The target is a DUF982 domain-containing protein from Mesorhizobium: MILSDFEFLAPENLALCQRVFDQVCADADIDRASIEAEQIAAAVLNVFQLLPGATETELLASIRDRRDASHKRTG

The starting binder is a nanobody, numbered sequentially along its chain: EVQLVESGGGLVQPGRSLTLSCAASGFTFRIDIMGWYRQAPGKQRELVAAIDNGGTYYADSVKGRFTISRDNAKNSIYLQMNSLRPEDTALYYCAAIRVSVIDMYWGQGTQVTVSS

Backbone model:
């Protein structure tokens, strides 16, 4: 996150990203104190910056797609 | 416990100056961004100024009049408000933002009232 990105720091965008983060954690039964939650938070903010103007639904879908792809990983 | 404590608000005449302070304590993790937001009656809370290790940001409405600064030794940020106008009247909040888990911490706010 860079301060030159004023869009994220607007209160409505902070709240939007927090709602997406909370929803992903809740849907997957992920503890907010976990390392996996930290990875989800980073992904939400990264996608928000890459998709300016995305709706909450679009952000959720993008995060879900990224998580589905990661479930194909080697153990 | 995490605390953000604002101070320095008050009632002042237009054209005068105020300095707001915010002291942060109880953080056991890195805070990426600190800033000042304000909320006037009947309006949405808005970003006024923010600071991180890479620089500062100001809302267009306060550029050239307000200055944010940080004293890392005191875990504090400040907002110097010059040439105050009636439209600057608001409850001013200190915020700390931890981007790694999308956590936002807010102070209780300090009232600034600019009136004749």
């Amino acid at each position: 996150m860079i301060l030159s990105d004023f869009e994220f720091l607007a209160p409505e965008n902070l709240a939007l990203c927090q709602r997406v983060f909370d929803q992903v954690c809740a849907d997957a039964d992920i503890d907010r104190a976990s390392i996996e939650a930290e990875q989800i938070a980073a992904a939400v903010l990264n996608v928000f910056q890459l998709l300016p103007g995305a709706t909450e639904t679009e952000l959720l879908a993008s995060i879900r797609d990224r998580r589905d792809a990661s479930h194909k990983r080697t153990g | 416990e995490v605390q953000l404590v604002e101070s320095g608000g008050g009632l002042v005449q237009p054209g005068r100056s105020l300095t707001l302070s915010c002291a942060a304590s109880g953080f056991t993790f890195r805070i990426d961004i600190m800033g000042w937001y304000r909320q006037a009656p009947g309006k949405q809370r808005e970003l006024v100024a923010a600071i991180d290790n890479g620089g500062t940001y100001y809302a267009d409405s306060v550029k050239g009049r307000f200055t944010i600064s940080r004293d890392n030794a005191k875990n504090s940020i400040y907002l110097q408000m010059n040439s105050l106008r009636p439209e600057d009247t608001a409850l001013y909040y200190c915020a700390a933002i931890r981007v790694s888990v999308i956590d936002m911490y807010w102070g209780q706010g300090t009232q600034v009232t600019v009136s004749s």

All structures and effects on binding described here are computed, not measured.

What happens with p.Tyr57Phe in the binder's CDR2 and p.Ile102Phe in its CDR3? Tyr57 rests on target Phe6, while Ile102 sits among the target's helical residues Cys17, Gln18, Phe21, Ala41, Val44 and Leu45.

Prediction: Little changes, and the starting design remains the best so far. Both new rings keep the old contacts. Phe57 adds target Leu3, and Phe102 adds target Phe8 and a backbone hydrogen bond to Gln18. The largely hydrophobic site around position 102 seems to have room for a ring.

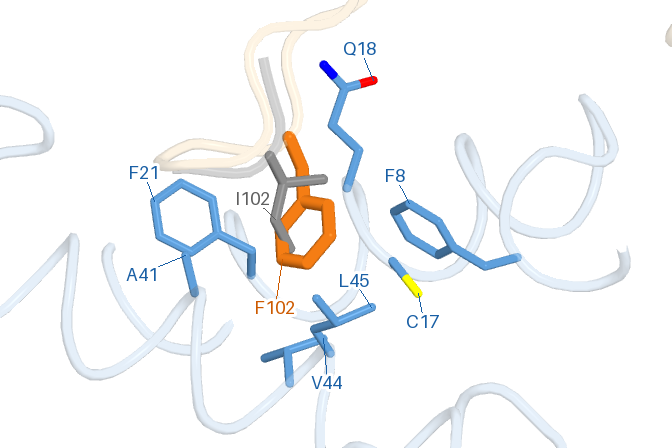
Binder p.Ile102Phe is shown with the old side chain in gray, the new one in orange, and target residues including Phe8, Gln18 and Phe21 in blue. Dashes in these pictures mark polar contacts in a single prediction; the text follows the consensus of the predictions, so the two can differ.

How does the binder fare with p.Ile51Val in CDR2 and p.Ile97Trp in CDR3? Ile51 only grazes target Leu3, and Ile97 lies against target Leu14.

Prediction: The variant gives a predicted loss. It cannot be placed on the target with confidence, so its contacts are unknown. Tryptophan may be too bulky beside Leu14, although the two substitutions are not separated.

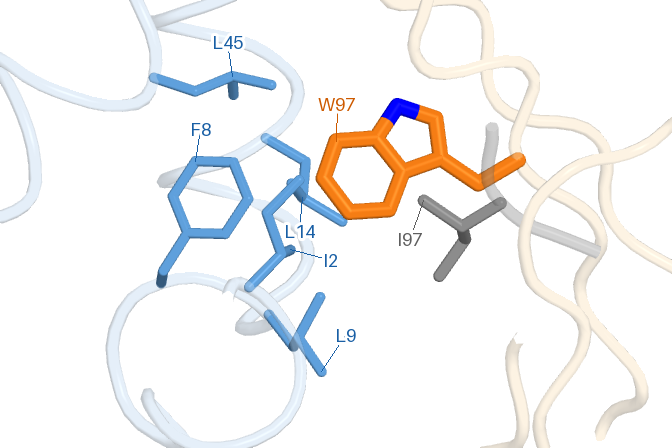
Binder p.Ile97Trp is shown with target Phe8, Leu9, Leu14 and Leu45.

What if CDR3 takes p.Asp103Leu and p.Met104Phe? Asp103 forms a salt bridge with target Arg32, and Met104 contacts target Leu14 and Gln18.

Prediction: Modelled binding holds about level. Leu103 gives up the salt bridge and merely brushes target Gln18 and Arg32. Phe104 covers target Leu14, Ala15 and Gln18, and binder Val101 now meets Arg32. The added packing may offset the missing charge pair.

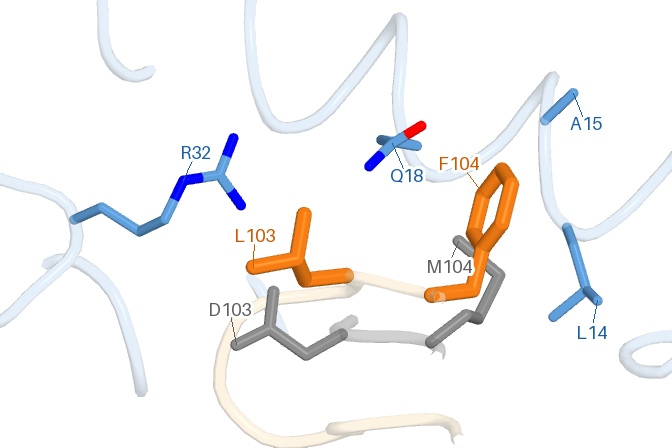
Binder p.Asp103Leu and p.Met104Phe appear with target Leu14, Ala15, Gln18 and Arg32.

What do p.Ile51Ser and p.Asp52Phe do in CDR2? Asp52 lies against Leu3 in a target loop, which Ile51 scarcely reaches.

Prediction: Neither a gain nor a loss emerges. Ser51 has no lasting target contact, Phe52 touches target Leu3 and Phe6, and binder Ile33 picks up target Phe8. This part of the interface appears to tolerate quite different chemistry.

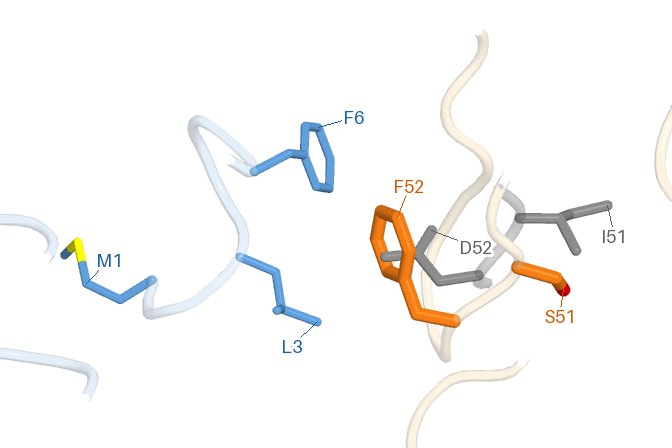
Binder p.Ile51Ser and p.Asp52Phe are drawn with target Met1, Leu3 and Phe6.

What follows from pairing p.Gly55Met in CDR2 with p.Ile97Trp in CDR3? Gly55 makes a glancing contact with target Leu3, while Ile97 rests on target Leu14.

Prediction: A large predicted loss follows, with no reliable model of the complex. Both variants containing Trp97 now share this problem, which suggests crowding at that position. Replacing the flexible glycine could add strain, but neither substitution is tested alone.

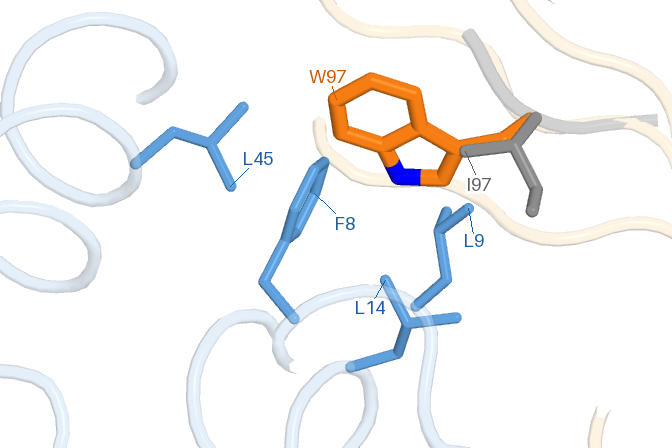
Binder p.Ile97Trp is seen with target Phe8, Leu9, Leu14 and Leu45.

What is the effect of p.Val99Tyr alone? This CDR3 valine touches Leu45 on a target helix.

Prediction: The variant is about even with the best design so far. Tyr99 keeps Leu45 and also reaches target Phe8, so a larger side chain apparently fits here without bringing a clear benefit.

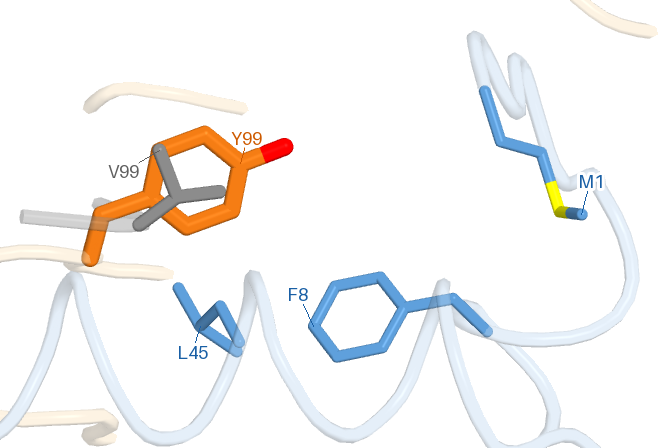
Binder p.Val99Tyr is shown with target Met1, Phe8 and Leu45.

How does p.Met104Arg affect the design? It puts a positive charge in CDR3 where methionine meets target Leu14 and Gln18.

Prediction: Expected binding is essentially unchanged. Arg104 still leans on Leu14 and trades the Gln18 contact for a hydrogen bond to the backbone of target Pro11. Its long aliphatic stem probably stands in for methionine.

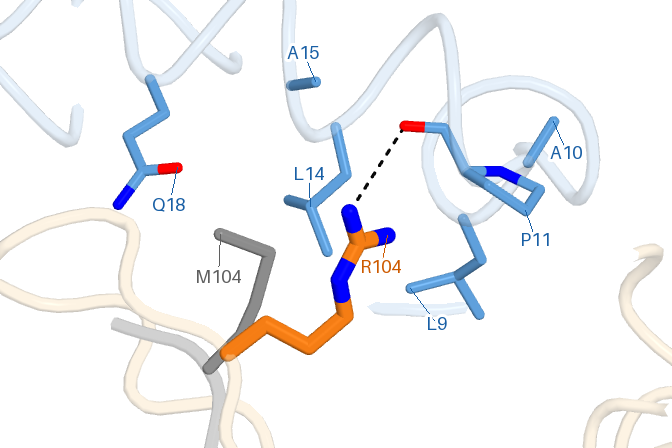
Binder p.Met104Arg appears with target residues including Pro11, Leu14 and Gln18.

What about p.Ile51Phe in CDR2? The isoleucine has only marginal contact with target Leu3.

Prediction: It makes no appreciable difference. Phe51 forms no consistent contact with the target. Serine behaves similarly here, suggesting that position 51 contributes little to the interface.

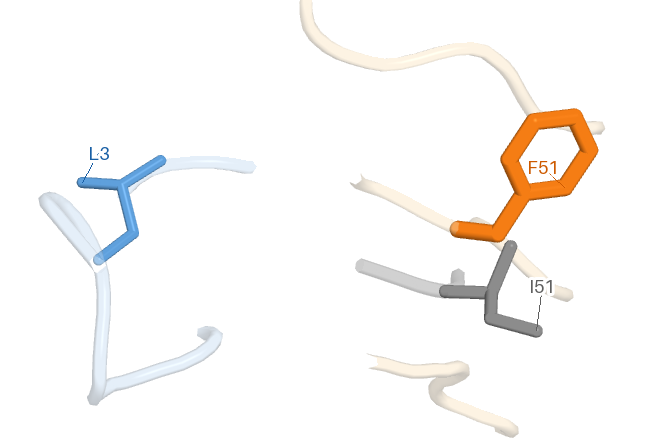
Binder p.Ile51Phe is drawn with target Leu3.

What comes of p.Ile33Leu in CDR1? Ile33 sits against target Leu9.

Prediction: The result is neutral. Leu33 contacts target Leu3 instead of Leu9, and exchanging one hydrophobic contact for another plausibly leaves the balance intact.

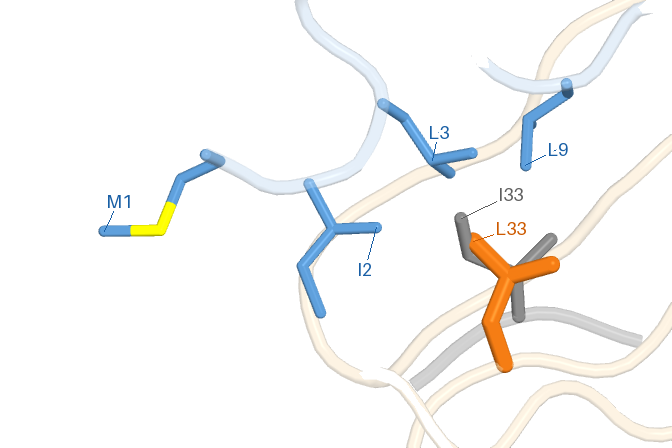
Binder p.Ile33Leu is shown with target Met1, Ile2, Leu3 and Leu9.

How does CDR3 respond to p.Ile102Gln? Ile102 is surrounded by target Cys17, Gln18, Phe21, Ala41, Val44 and Leu45.

Prediction: This single substitution causes a predicted loss, and no dependable bound arrangement is found. The likely cost is burying a polar amide among mostly nonpolar side chains. That fits the earlier tolerance of hydrophobic phenylalanine here.

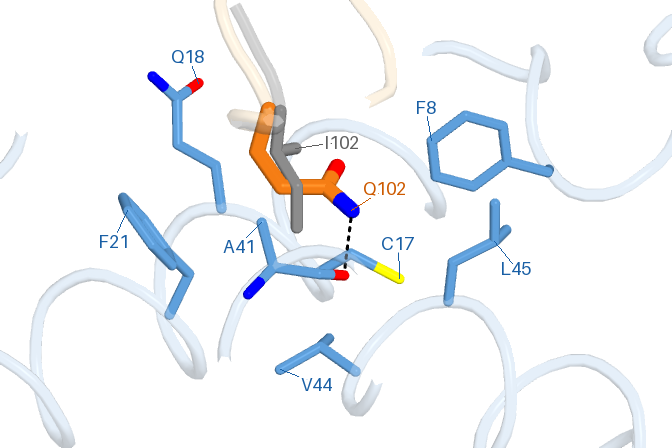
Binder p.Ile102Gln appears with target residues including Cys17, Phe21, Val44 and Leu45.

What does p.Tyr57Leu do in CDR2? The tyrosine ring lies against target Phe6.

Prediction: It brings a predicted gain and is carried forward in the new best design so far. Leu57 contacts target Leu3 as well as Phe6, while binder Ile33 loses target Leu9. Leucine may fit this hydrophobic patch better than a ring. The contacts alone do not explain the gain, since Phe57 reaches the same two residues in a neutral variant.

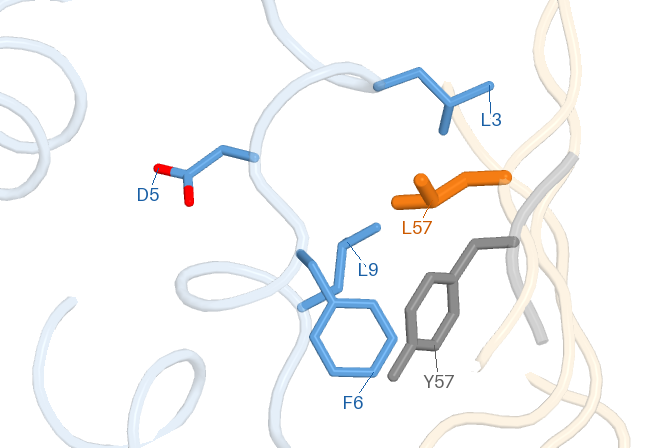
Binder p.Tyr57Leu is seen with target Leu3, Asp5, Phe6 and Leu9.

What happens when p.Val101Ser and p.Met104Ala are added in CDR3? In the best design so far, Val101 touches target Phe21 and Arg32, with a backbone hydrogen bond to the latter. Met104 contacts target Leu14 and Gln18.

Prediction: Together they yield a predicted gain, and both are kept. Ser101 retains only Phe21 and Ala104 only Leu14, while binder Ile33 regains target Leu9. Smaller side chains may let the loop settle more comfortably, but neither substitution can be credited separately.

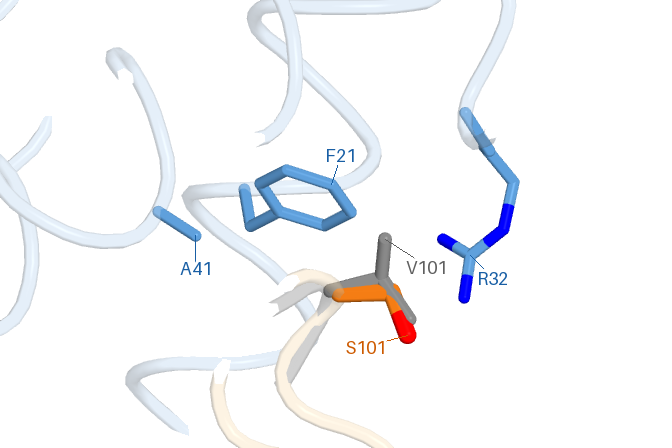
Binder p.Val101Ser is shown with target Phe21, Arg32 and Ala41.

How do p.Asp52Asn in CDR2 and p.Ser100Ile in CDR3 fare together? Asp52 now rests on target Leu3 and hydrogen-bonds to its backbone, and Ser100 touches target Glu38.

Prediction: The pair produces a predicted loss and is set aside. Asn52 keeps the Leu3 contact without the hydrogen bond, Ile100 stays against Glu38, and binder Ala59 loses target Phe6. A branched hydrophobic residue may suit the acidic Glu38 less well than serine, though either substitution could contribute.

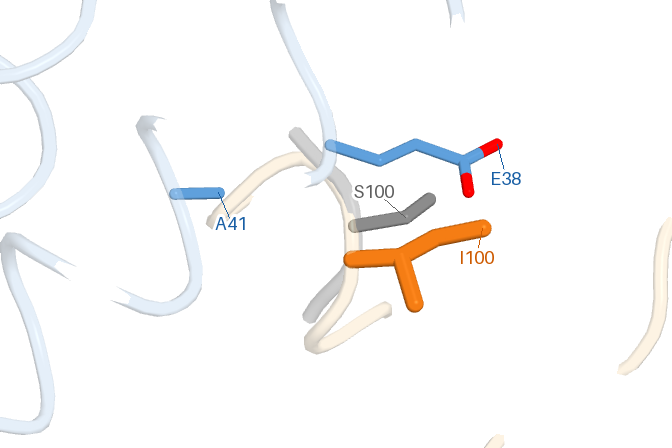
Binder p.Ser100Ile is drawn with target Glu38 and Ala41.

What results from p.Val99Asn and p.Asp103Glu in CDR3? Val99 currently contacts target Met1 and Ile2. Asp103 has a hydrogen bond to target Gln18 and a salt bridge with target Arg32.

Prediction: A loss is predicted. Asn99 lies against target Leu45, and Glu103 loses both polar links, only skimming Gln18. An amide may be a poor partner for leucine, and the longer acid may be misaligned. The missing salt bridge need not be the whole cause, as the neutral Leu103 variant also lacks it.

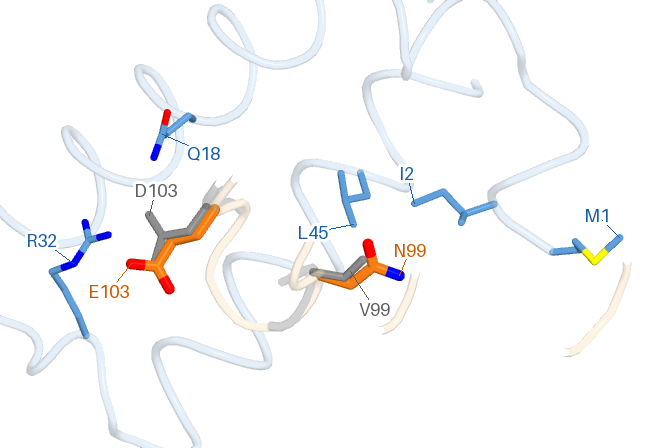
Binder p.Val99Asn and p.Asp103Glu appear with target Met1, Ile2, Gln18, Arg32 and Leu45.

What if CDR2 takes p.Asp52Leu alone? Asp52 contacts target Leu3 through both packing and a hydrogen bond to its backbone.

Prediction: Computed binding stays much the same. Leu52 makes only a faint contact with target Asp5, and binder Leu57 shifts from target Leu3 to Asp5. The hydrogen bond therefore seems dispensable.

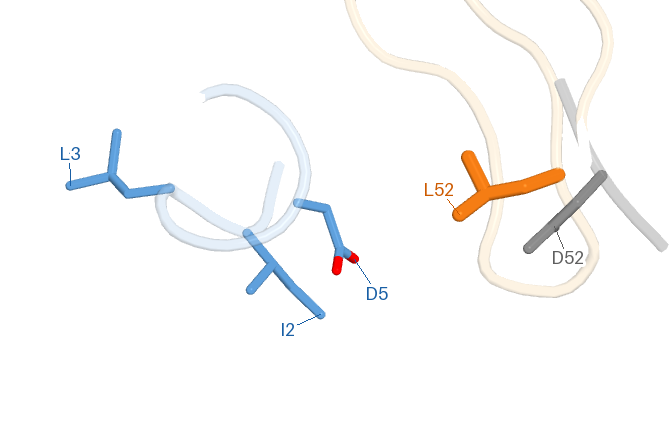
Binder p.Asp52Leu is shown with target Ile2, Leu3 and Asp5.

How does the design respond to p.Ala50Asp in CDR2 and p.Ser101Val in CDR3? Ala50 lightly brushes target Leu3 and Leu9, while Ser101 rests on target Phe21.

Prediction: This variant shows a predicted loss. Asp50 presses against Leu9, Val101 keeps Phe21 and restores the backbone hydrogen bond to target Arg32, and binder Ala59 loses target Phe6. A charge beside leucine could be costly, as could renewed bulk at position 101, and the two effects cannot be separated.

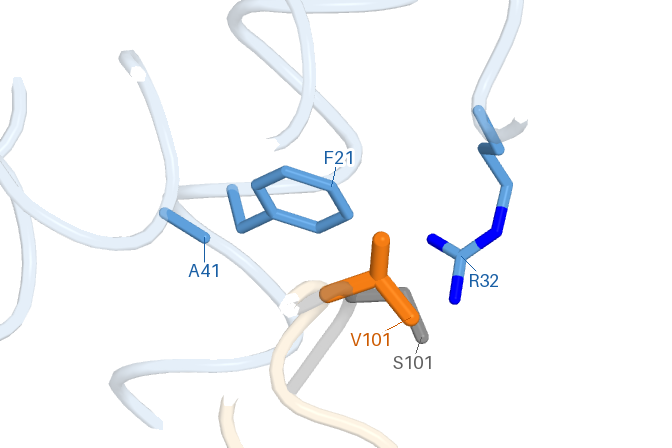
Binder p.Ser101Val is seen with target Phe21, Arg32 and Ala41.

What comes of combining p.Asp52Asn in CDR2 with p.Val99Leu in CDR3? Asp52 lies on target Leu3 and hydrogen-bonds to its backbone, and Val99 touches target Met1 and Ile2.

Prediction: The combination is a predicted gain and becomes the best design so far. Asn52 hardly reaches Leu3, while Leu99 settles against target Phe8 and Leu45. Tyrosine reaches the same pair without a gain in an earlier background, so leucine's shape may matter. Its contribution is not isolated from that of Asn52.

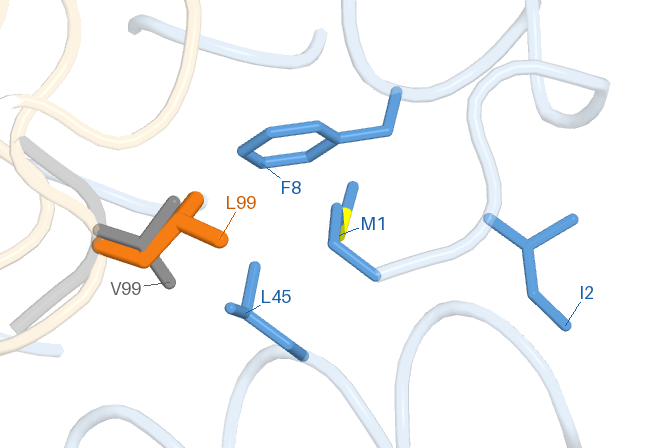
Binder p.Val99Leu is drawn with target Met1, Ile2, Phe8 and Leu45.

What do p.Ser100Ile and p.Ser101Leu do in CDR3? Ser100 sits against target Glu38, and Ser101 against target Phe21.

Prediction: The predicted loss is large. Each new side chain keeps the same target partner, so the contacts do not explain it. Every variant that enlarges either serine fares worse, suggesting that this stretch favors small or polar residues, though each also carries a second substitution.

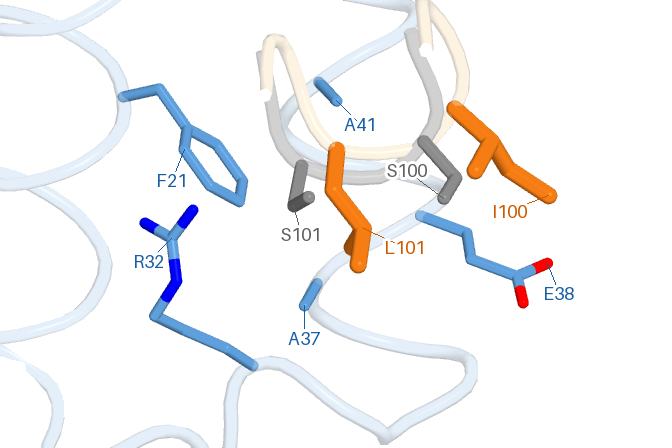
Binder p.Ser100Ile and p.Ser101Leu appear with target residues including Phe21, Arg32 and Glu38.

Which design ranks best overall?

It carries p.Asp52Asn, p.Tyr57Leu, p.Val99Leu, p.Val101Ser and p.Met104Ala. It shows a large predicted gain over the starting design, with moderate confidence in its modelled interface.

Its sequence is: EVQLVESGGGLVQPGRSLTLSCAASGFTFRIDIMGWYRQAPGKQRELVAAINNGGTLYADSVKGRFTISRDNAKNSIYLQMNSLRPEDTALYYCAAIRLSSIDAYWGQGTQVTVSS

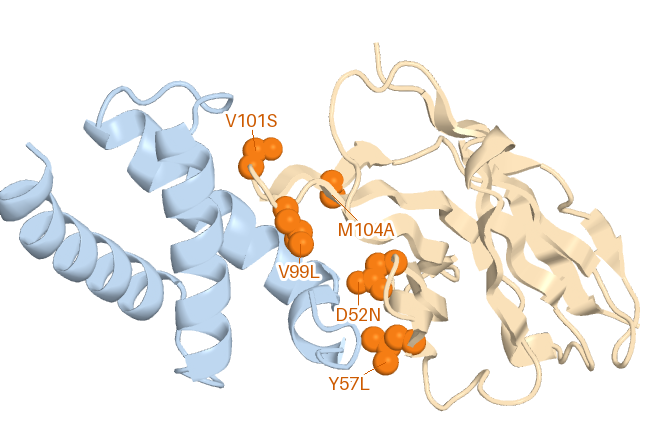
The whole final complex is shown with the target in pale blue, the binder in pale orange, and the side chains that differ from the start as orange spheres.

What does this target want from a binder?

The predictions favor a hydrophobic side chain at binder position 102, where isoleucine sits among target Cys17, Gln18, Phe21, Ala41, Val44 and Leu45. Around it they favor medium-sized aliphatic residues: Ile97 on target Leu14, Leu99 on target Phe8 and Leu45, and Leu57 on target Phe6. Small residues appear to suit binder positions 100, 101 and 104, although that evidence comes mostly from paired substitutions and position 104 also accepts larger ones.

In the best model, binder Asp103 supplies polar links to target Gln18 and Arg32, and binder Ile33 contacts target Leu3 and Leu9. The framework also takes part, though no variant tests it: Tyr37 hydrogen-bonds to the backbone of target Leu9, Leu47 packs against that residue, and Tyr37 and Arg45 meet target Pro11. Binder positions 51 and 52 seem permissive.

The predictions argue most directly against polar glutamine at binder position 102. With less certainty, they also disfavor tryptophan at 97, aspartate at 50, asparagine at 99 combined with glutamate at 103, and bulky hydrophobic side chains at 100 and 101.